Edits to a nanobody against a Saprospirales endonuclease domain-containing protein

The starting design was a 123-residue nanobody modelled against an endonuclease domain-containing protein from Saprospirales, possibly a single domain of it.

Target: MSYKTVLELARWMRTNPTPAEQIFWSKVRNKKFYGLKFYRQYIIEHSNILGSKSFFISDFYCHQGKTIIEIDGDIHHYQMEYDQLREERLIEMEYNILRFENDLVLNNWNAVESELKRKLLL

Starting design: QVQLVETGGGLVQAGGSLRLSCAASGSTFSLFAMGWFRQAPGKEREFVATIISGGGPSYYADSVKGRFTISRDNGKNMVYLQMHSLKPEDTAIYYCAAITSRRGLGVEDWPYWGQGTQVTVSS

Structure prediction before any mutation:
Amino acid sequence: MSYKTVLELARWMRTNPTPAEQIFWSKVRNKKFYGLKFYRQYIIEHSNILGSKSFFISDFYCHQGKTIIEIDGDIHHYQMEYDQLREERLIEMEYNILRFENDLVLNNWNAVESELKRKLLL
Amino acid sequence: QVQLVETGGGLVQAGGSLRLSCAASGSTFSLFAMGWFRQAPGKEREFVATIISGGGPSYYADSVKGRFTISRDNGKNMVYLQMHSLKPEDTAIYYCAAITSRRGLGVEDWPYWGQGTQVTVSS
Repeated sequence: MSYKTVLELARWMRTNPTPAEQIFWSKVRNKKFYGLKFYRQYIIEHSNILGSKSFFISDFYCHQGKTIIEIDGDIHHYQMEYDQLREERLIEMEYNILRFENDLVLNNWNAVESELKRKLLL
Repeated sequence: QVQLVETGGGLVQAGGSLRLSCAASGSTFSLFAMGWFRQAPGKEREFVATIISGGGPSYYADSVKGRFTISRDNGKNMVYLQMHSLKPEDTAIYYCAAITSRRGLGVEDWPYWGQGTQVTVSS
């Protein structure tokens, strides 16, 4: 898939968030989370073989601690092998990964905030 | 697990048309996207088309724009590839693929794949 198509998809996802993504973004946008800048639907080039590039799109990203934040829905246990391979590649690229369940973001922001502070503001 | 089954492949003369179908089944939930990839003999698998669920957009490889149309059946996990103006260069095994999450792009990044269906376009 070309970078132009990936960029168009990321833009579409930013305008069509899940309910949990909308809540998360409402709490962190405009540096509202302790002055840190967050990006949503962040594009990561993970391979470039003879000019043939491949990309991941992460749910959220913060440059502090090179940290990817992913909000997992009910599908996570149906994709465990794929999620492992994706996570291994991101770790090889020295990203830190935080995962939150949909229900936690929807129903218990205080728990999400506490974990974000622990990982991003130590 | 998501299971994908392609149908509709076959032999067709250049300039002809085919319609491929793909059904997703199993303990399924709403899929984020379904799509088509193809692999010609001795070549790497390449992206053909994708459609995003929930009224989302469709995307096409440049080599098939204007000739191929991806579509889906409302309320079902079915995707179709309508192919027109077929060329010998379109000869390949066509694979249906699916994503259940908003993450993961690229040719080899999709978690679920069908077995493929052969499309052969004769001169």

Numbering runs sequentially along each chain, without an antibody scheme. Nothing was measured in the laboratory: structures and outcomes alike were computed.

The binder's F32 (CDR1) and I52, P57 and Y59 (CDR2) covered the target helix bearing L9, W12 and M13. In CDR3, R102 paired with target E21, R103 paired with target E70 and D72, and L105 filled a hydrophobic patch. This sequence was the first working design, and each mutant was built from and compared with the working design of the moment.

The predicted effect of R103E/G104L/V107L was weaker binding. The mutant could not be placed reliably on the target. Binder G104 and V107 had made only glancing contact, whereas R103 had formed salt bridges with target E70 and D72. Glutamate would be expected to repel both, although the two leucines may also have contributed.

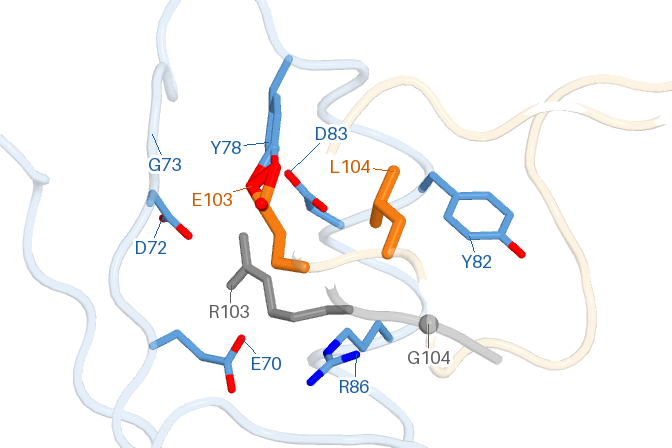
R103E and G104L near target E70, D72 and R86, with old side chains gray, new ones orange and target residues blue. Throughout, dashed lines are the polar contacts of just the one model drawn; a bond that most other predictions lack is treated as absent in the text.

For L105D, the predicted call was worse. The leucine had rested on target M1, V6, L9 and I57, and with aspartate no dependable pose emerged. Burying a charge among these nonpolar side chains was probably too costly.

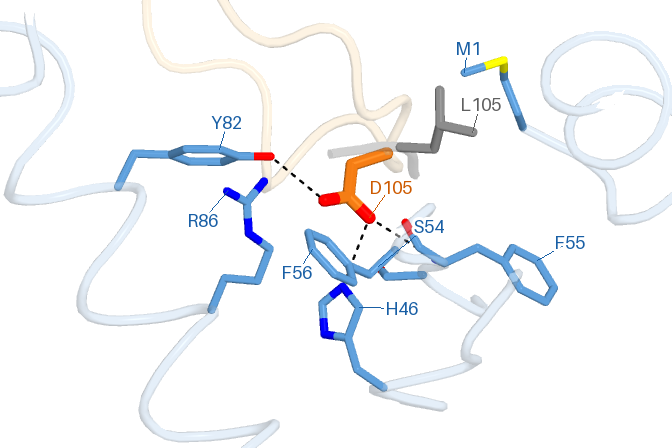
L105D with target M1, F55 and F56.

Relative to the working design, F32W/I52T/R102Q was predicted to be a poorer binder. Its placement was uncertain. The edits enlarged the ring against target W12 and M13, put a polar group beside target L9, and removed the charge paired with target E21. Any of these could have been responsible.

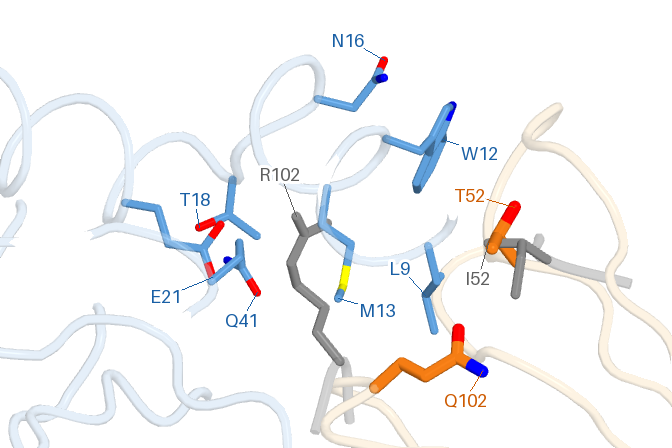
R102Q and I52T with target L9, W12 and E21.

The computed verdict on S27K/I52F/D109I was an impaired binder, again without a trustworthy pose. Binder S27 had held no lasting contact. Phenylalanine may have fitted the site of I52 poorly, and isoleucine could not replace the hydrogen bond and salt bridge from D109 to target H46 and R89.

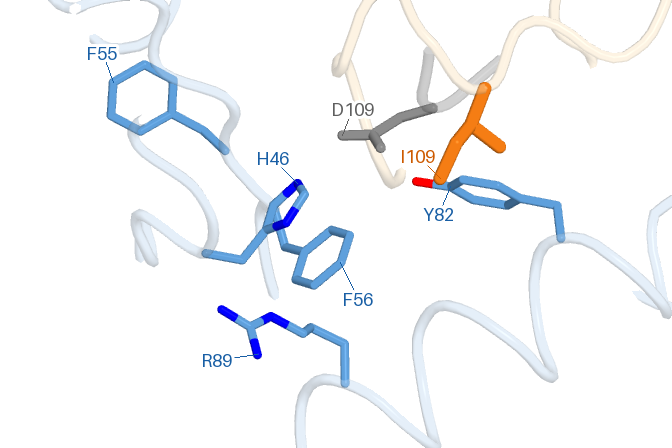
D109I with target H46, Y82 and R89.

With T50N/I52G/S53A, recognition of the target was predicted to deteriorate sharply. No reliable complex was obtained. Binder T50 and S53 had only brushed the target, so removing the I52 side chain from target L9 and W12 was a plausible cause, though it was not tested alone.

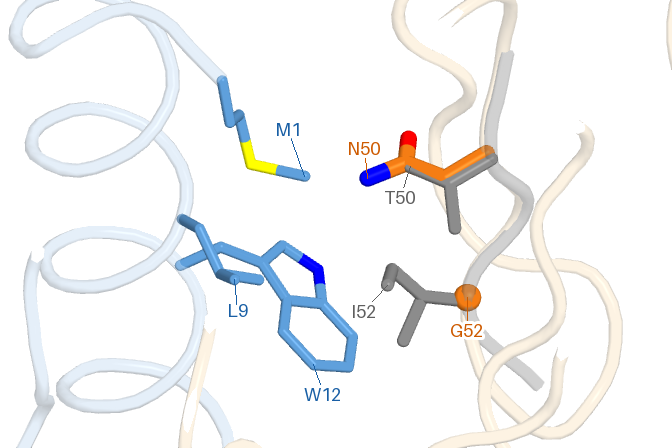
I52G and T50N with target M1, L9 and W12, the mutant laid onto the earlier design's pose.

G104A rendered the binder neither more nor less potent in the prediction. The glycine had grazed target F56, I57, Y82 and R86. Alanine settled against target Y82, and binder P111 reached target Q79, but these additions brought no evident benefit. The starting sequence remained the working design.

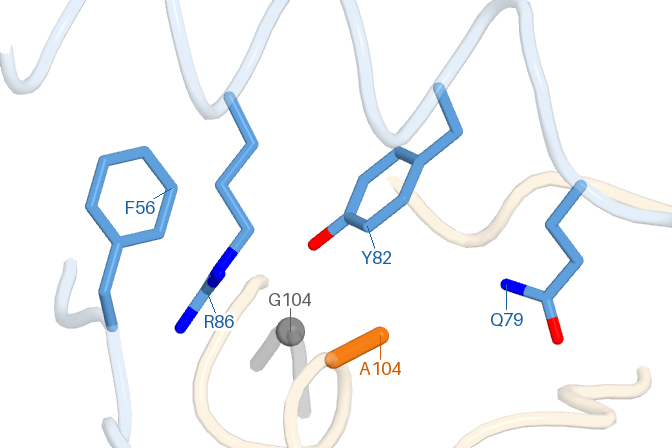
G104A with target F56, Q79, Y82 and R86.

The predicted effect of F29S was stronger binding. The phenylalanine had lain against target I75 and Y78, while serine made no steady contact. Binder Y59 lost its contact with target E8, but R103 gained a backbone-to-backbone hydrogen bond with target I57, and D109 a hydrogen bond to target Y82. Removing the ring may have let CDR3 seat more favorably. This mutant became the working design.

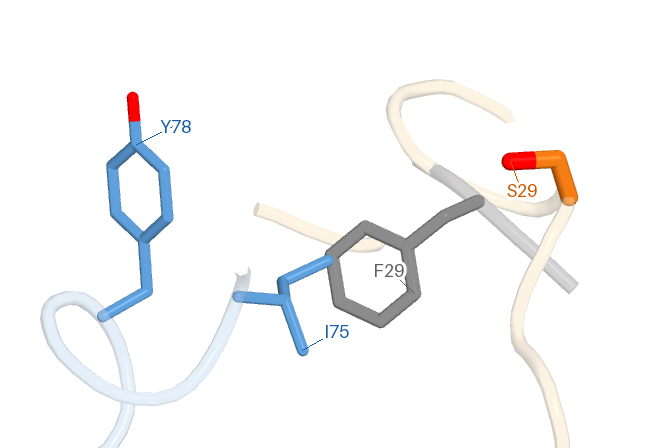
F29S with target I75 and Y78.

For I52L/G56S/T100N, the predicted call was worse. Binder L52 touched target L9 as well as W12, S56 made no lasting contact, and N100 kept the hydrogen bond to target Q79 while trading I75 for Y78. However, binder F32 left target W12, and R102 lost its hydrogen bond to the target M13 backbone. These losses may have outweighed the gains.

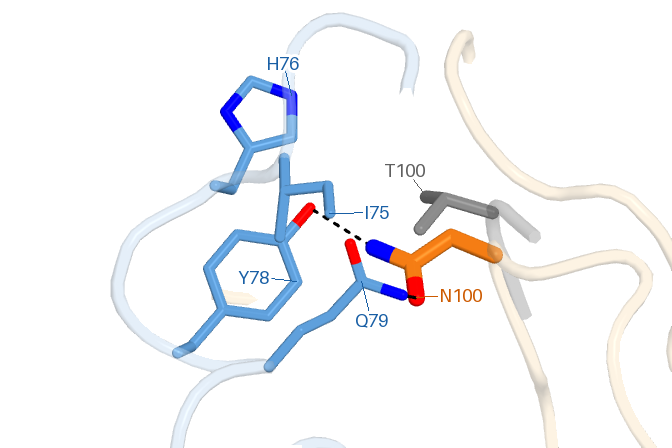
T100N with target I75, Y78 and Q79.

Relative to the working design, T100V/L105F/G106D was predicted to be a better binder. Valine gave up the threonine's contacts with target I75 and Q79. Phenylalanine reached target I57 in addition to M1 and L9, and aspartate, where glycine had made no steady contact, met target S54 and hydrogen-bonded to Y82. Fuller hydrophobic packing and a new polar anchor could both have helped. All three edits were carried forward.

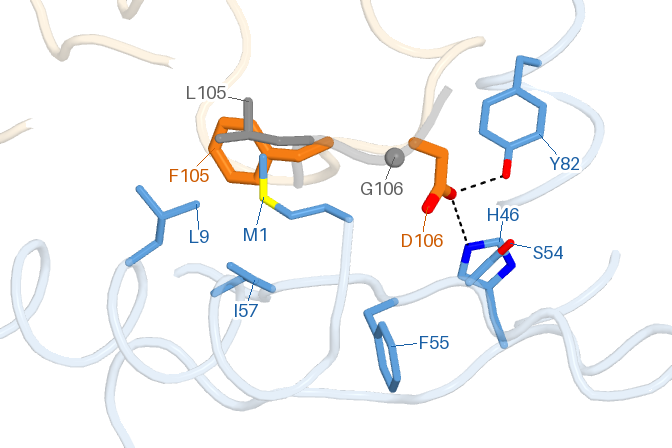
L105F and G106D with target M1, L9, S54, I57 and Y82.

On this new background, the computed verdict on G104A was a severely impaired binder. The glycine had only skimmed target F55 and R86, and the mutant had no reliable pose. The contacts did not explain why a previously neutral edit was now so costly, though the altered loop may have left less freedom at this position.

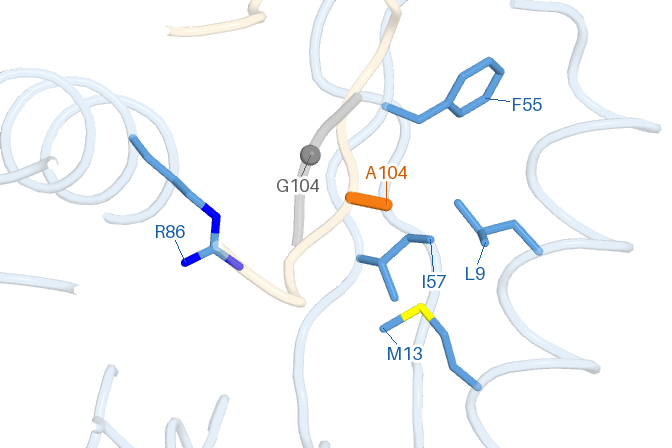
G104A with target F55, I57 and R86.

With R102K/F105Y/D106S, recognition was predicted to deteriorate greatly. The mutant could not be positioned with confidence. Although chemically modest, the edits changed the group paired with target E21, brought a hydroxyl to the nonpolar patch at target M1, L9 and I57, and shortened the side chain bonded to target Y82. Their effects could not be separated.

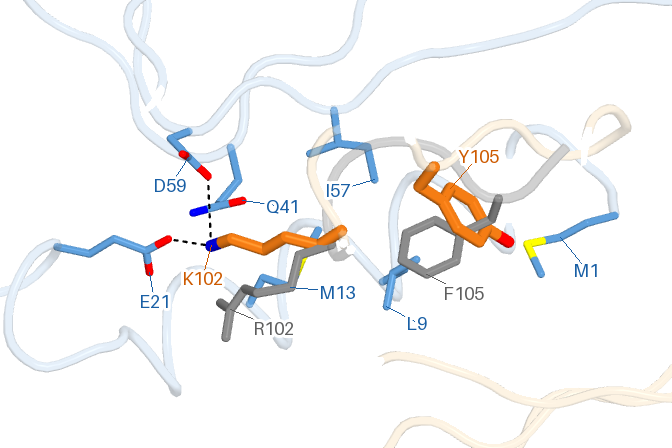
R102K and F105Y with target M1, L9, E21 and I57.

T50F/R103V/D109F rendered the binder less potent in the prediction. Binder F50 packed against target M1, and F109 against target F56, L85 and R86, in place of a salt bridge with R86. Valine touched only target R86, whereas R103 had formed salt bridges with target D59, E70 and D72 and hydrogen bonds to the I57 and I71 backbones. The added nonpolar contact apparently could not replace this network.

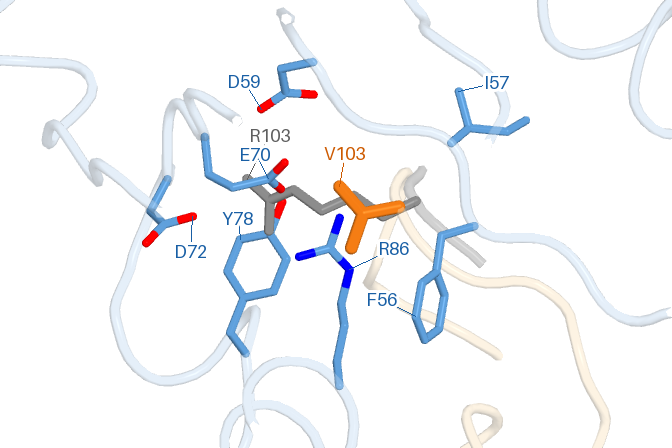
R103V with target D59, E70, D72 and R86.

The predicted effect of R103Y was much weaker binding. No credible pose remained. This single edit isolated the importance of the arginine, presumably because a neutral, rigid ring could not satisfy the target's cluster of D59, E70 and D72.

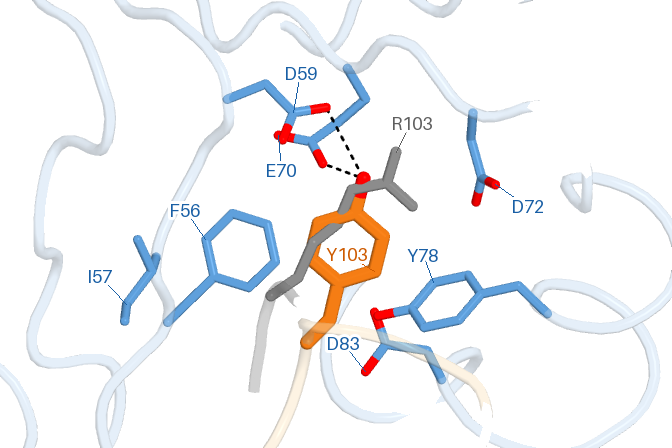
R103Y with target D59, E70 and D72.

For I52F/D106S/D109R, the predicted call was far worse. The binder shifted on the target. Its F52 kept target L9 but lost W12, S106 moved onto target F56 and bonded to Y82 through the backbone, and R109 lacked the aspartate's salt bridge with target R86. Binder F32 and F47 also lost target W12 and M1, respectively, suggesting a loosened hold on the hydrophobic face.

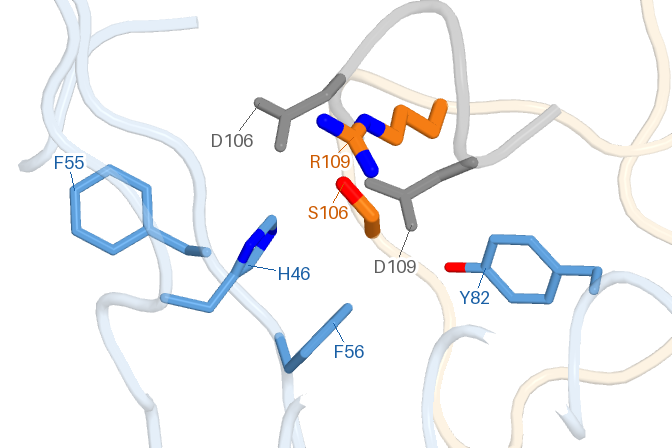
D106S and D109R with target H46, F56 and Y82, the old binder laid onto the new pose.

Relative to the working design, P57Y/Y59F/D106P was predicted to be a much poorer binder. Binder Y57 stayed on target W12, and F59 traded target T5 for W12. Proline abandoned target S54 and Y82 for the M1, V6, L9 and I57 patch, where F105 had sat, while binder F32 lost target M13 and I52 lost target L9. A rearranged CDR3 may have accounted for part of the decline.

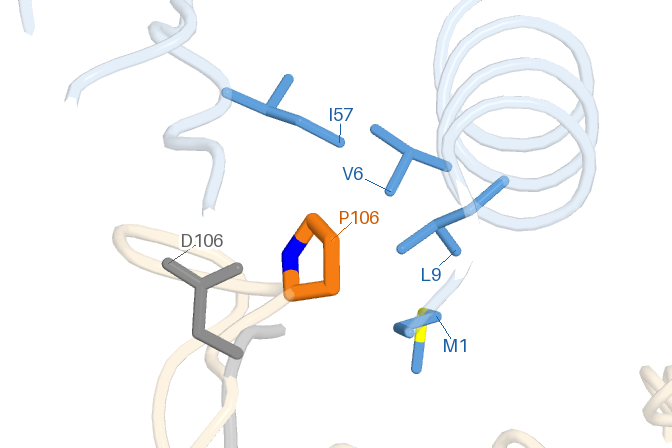
D106P with target M1, V6, L9 and I57, the old binder laid onto the new pose.

The computed verdict on V100I/G104A/P111N was an improved binder. Binder I100 and N111 only brushed target Q79, and A104 packed against target F56. Binder F32 gained target L9 and T50 gained target M1, although D109 lost its salt bridge with target R86. Since G104A alone had been very damaging on the same background, its companions probably changed how the loop accommodated it. The mutant became the working design.

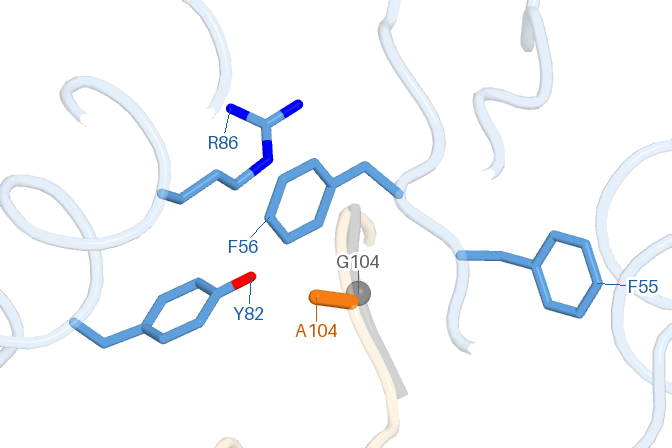
G104A with target F55, F56, Y82 and R86.

With Y59W, recognition was predicted to deteriorate markedly. Tryptophan kept the tyrosine's contacts with target T5, E8 and L9, added W12 and hydrogen-bonded to E8. However, binder T50 lost target M1 and I52 lost target L9, so the larger ring may have displaced its neighbors. The edit was not kept.

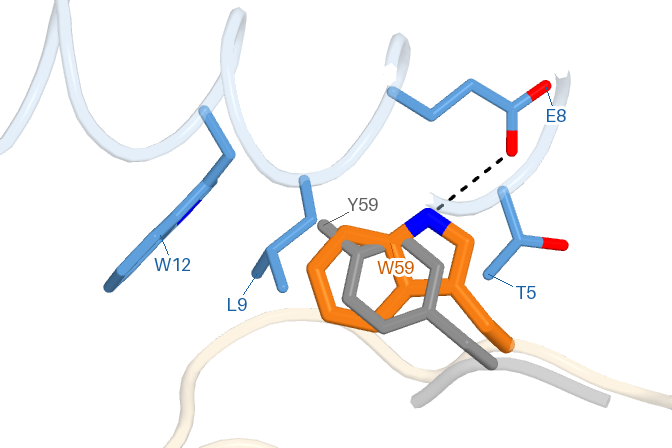
Y59W with target T5, E8, L9 and W12.

The best design overall was F29S/T100I/G104A/L105F/G106D/P111N. It had a confidently modelled interface and was predicted to bind far better than the start.

Final design: QVQLVETGGGLVQAGGSLRLSCAASGSTSSLFAMGWFRQAPGKEREFVATIISGGGPSYYADSVKGRFTISRDNGKNMVYLQMHSLKPEDTAIYYCAAIISRRAFDVEDWNYWGQGTQVTVSS

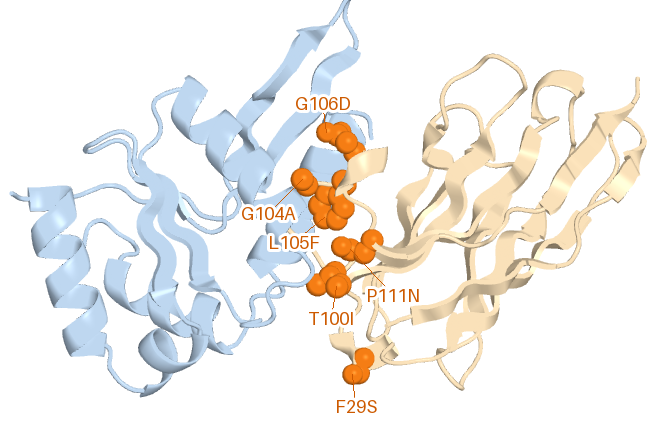
The final complex, with the target pale blue, the binder pale orange and side chains differing from the start as orange spheres.

The predictions favored a binder that combined hydrophobic packing with well-placed charges. The target's M1, L9, W12, M13 and I57 were best covered by binder F32, F47, I52, P57 and F105, with Y59 along the helix at target T5 and E8. The target's acidic D59, E70 and D72 called for arginine at binder position 103, and the final design retained R102 against target E21. Aspartate at binder position 106 suited the polar edge near target H46 and S54, although its contribution was never isolated. At binder position 29, serine was preferred to phenylalanine.

The predictions argued against replacing the binder's R103, putting an acidic side chain at 105 or enlarging Y59 to tryptophan. Every mutant that altered binder I52 or R102 also fared worse, though always with other edits present. Alanine at binder position 104 was acceptable only in some sequence contexts, and added contacts were no guarantee of improvement when neighboring residues lost theirs.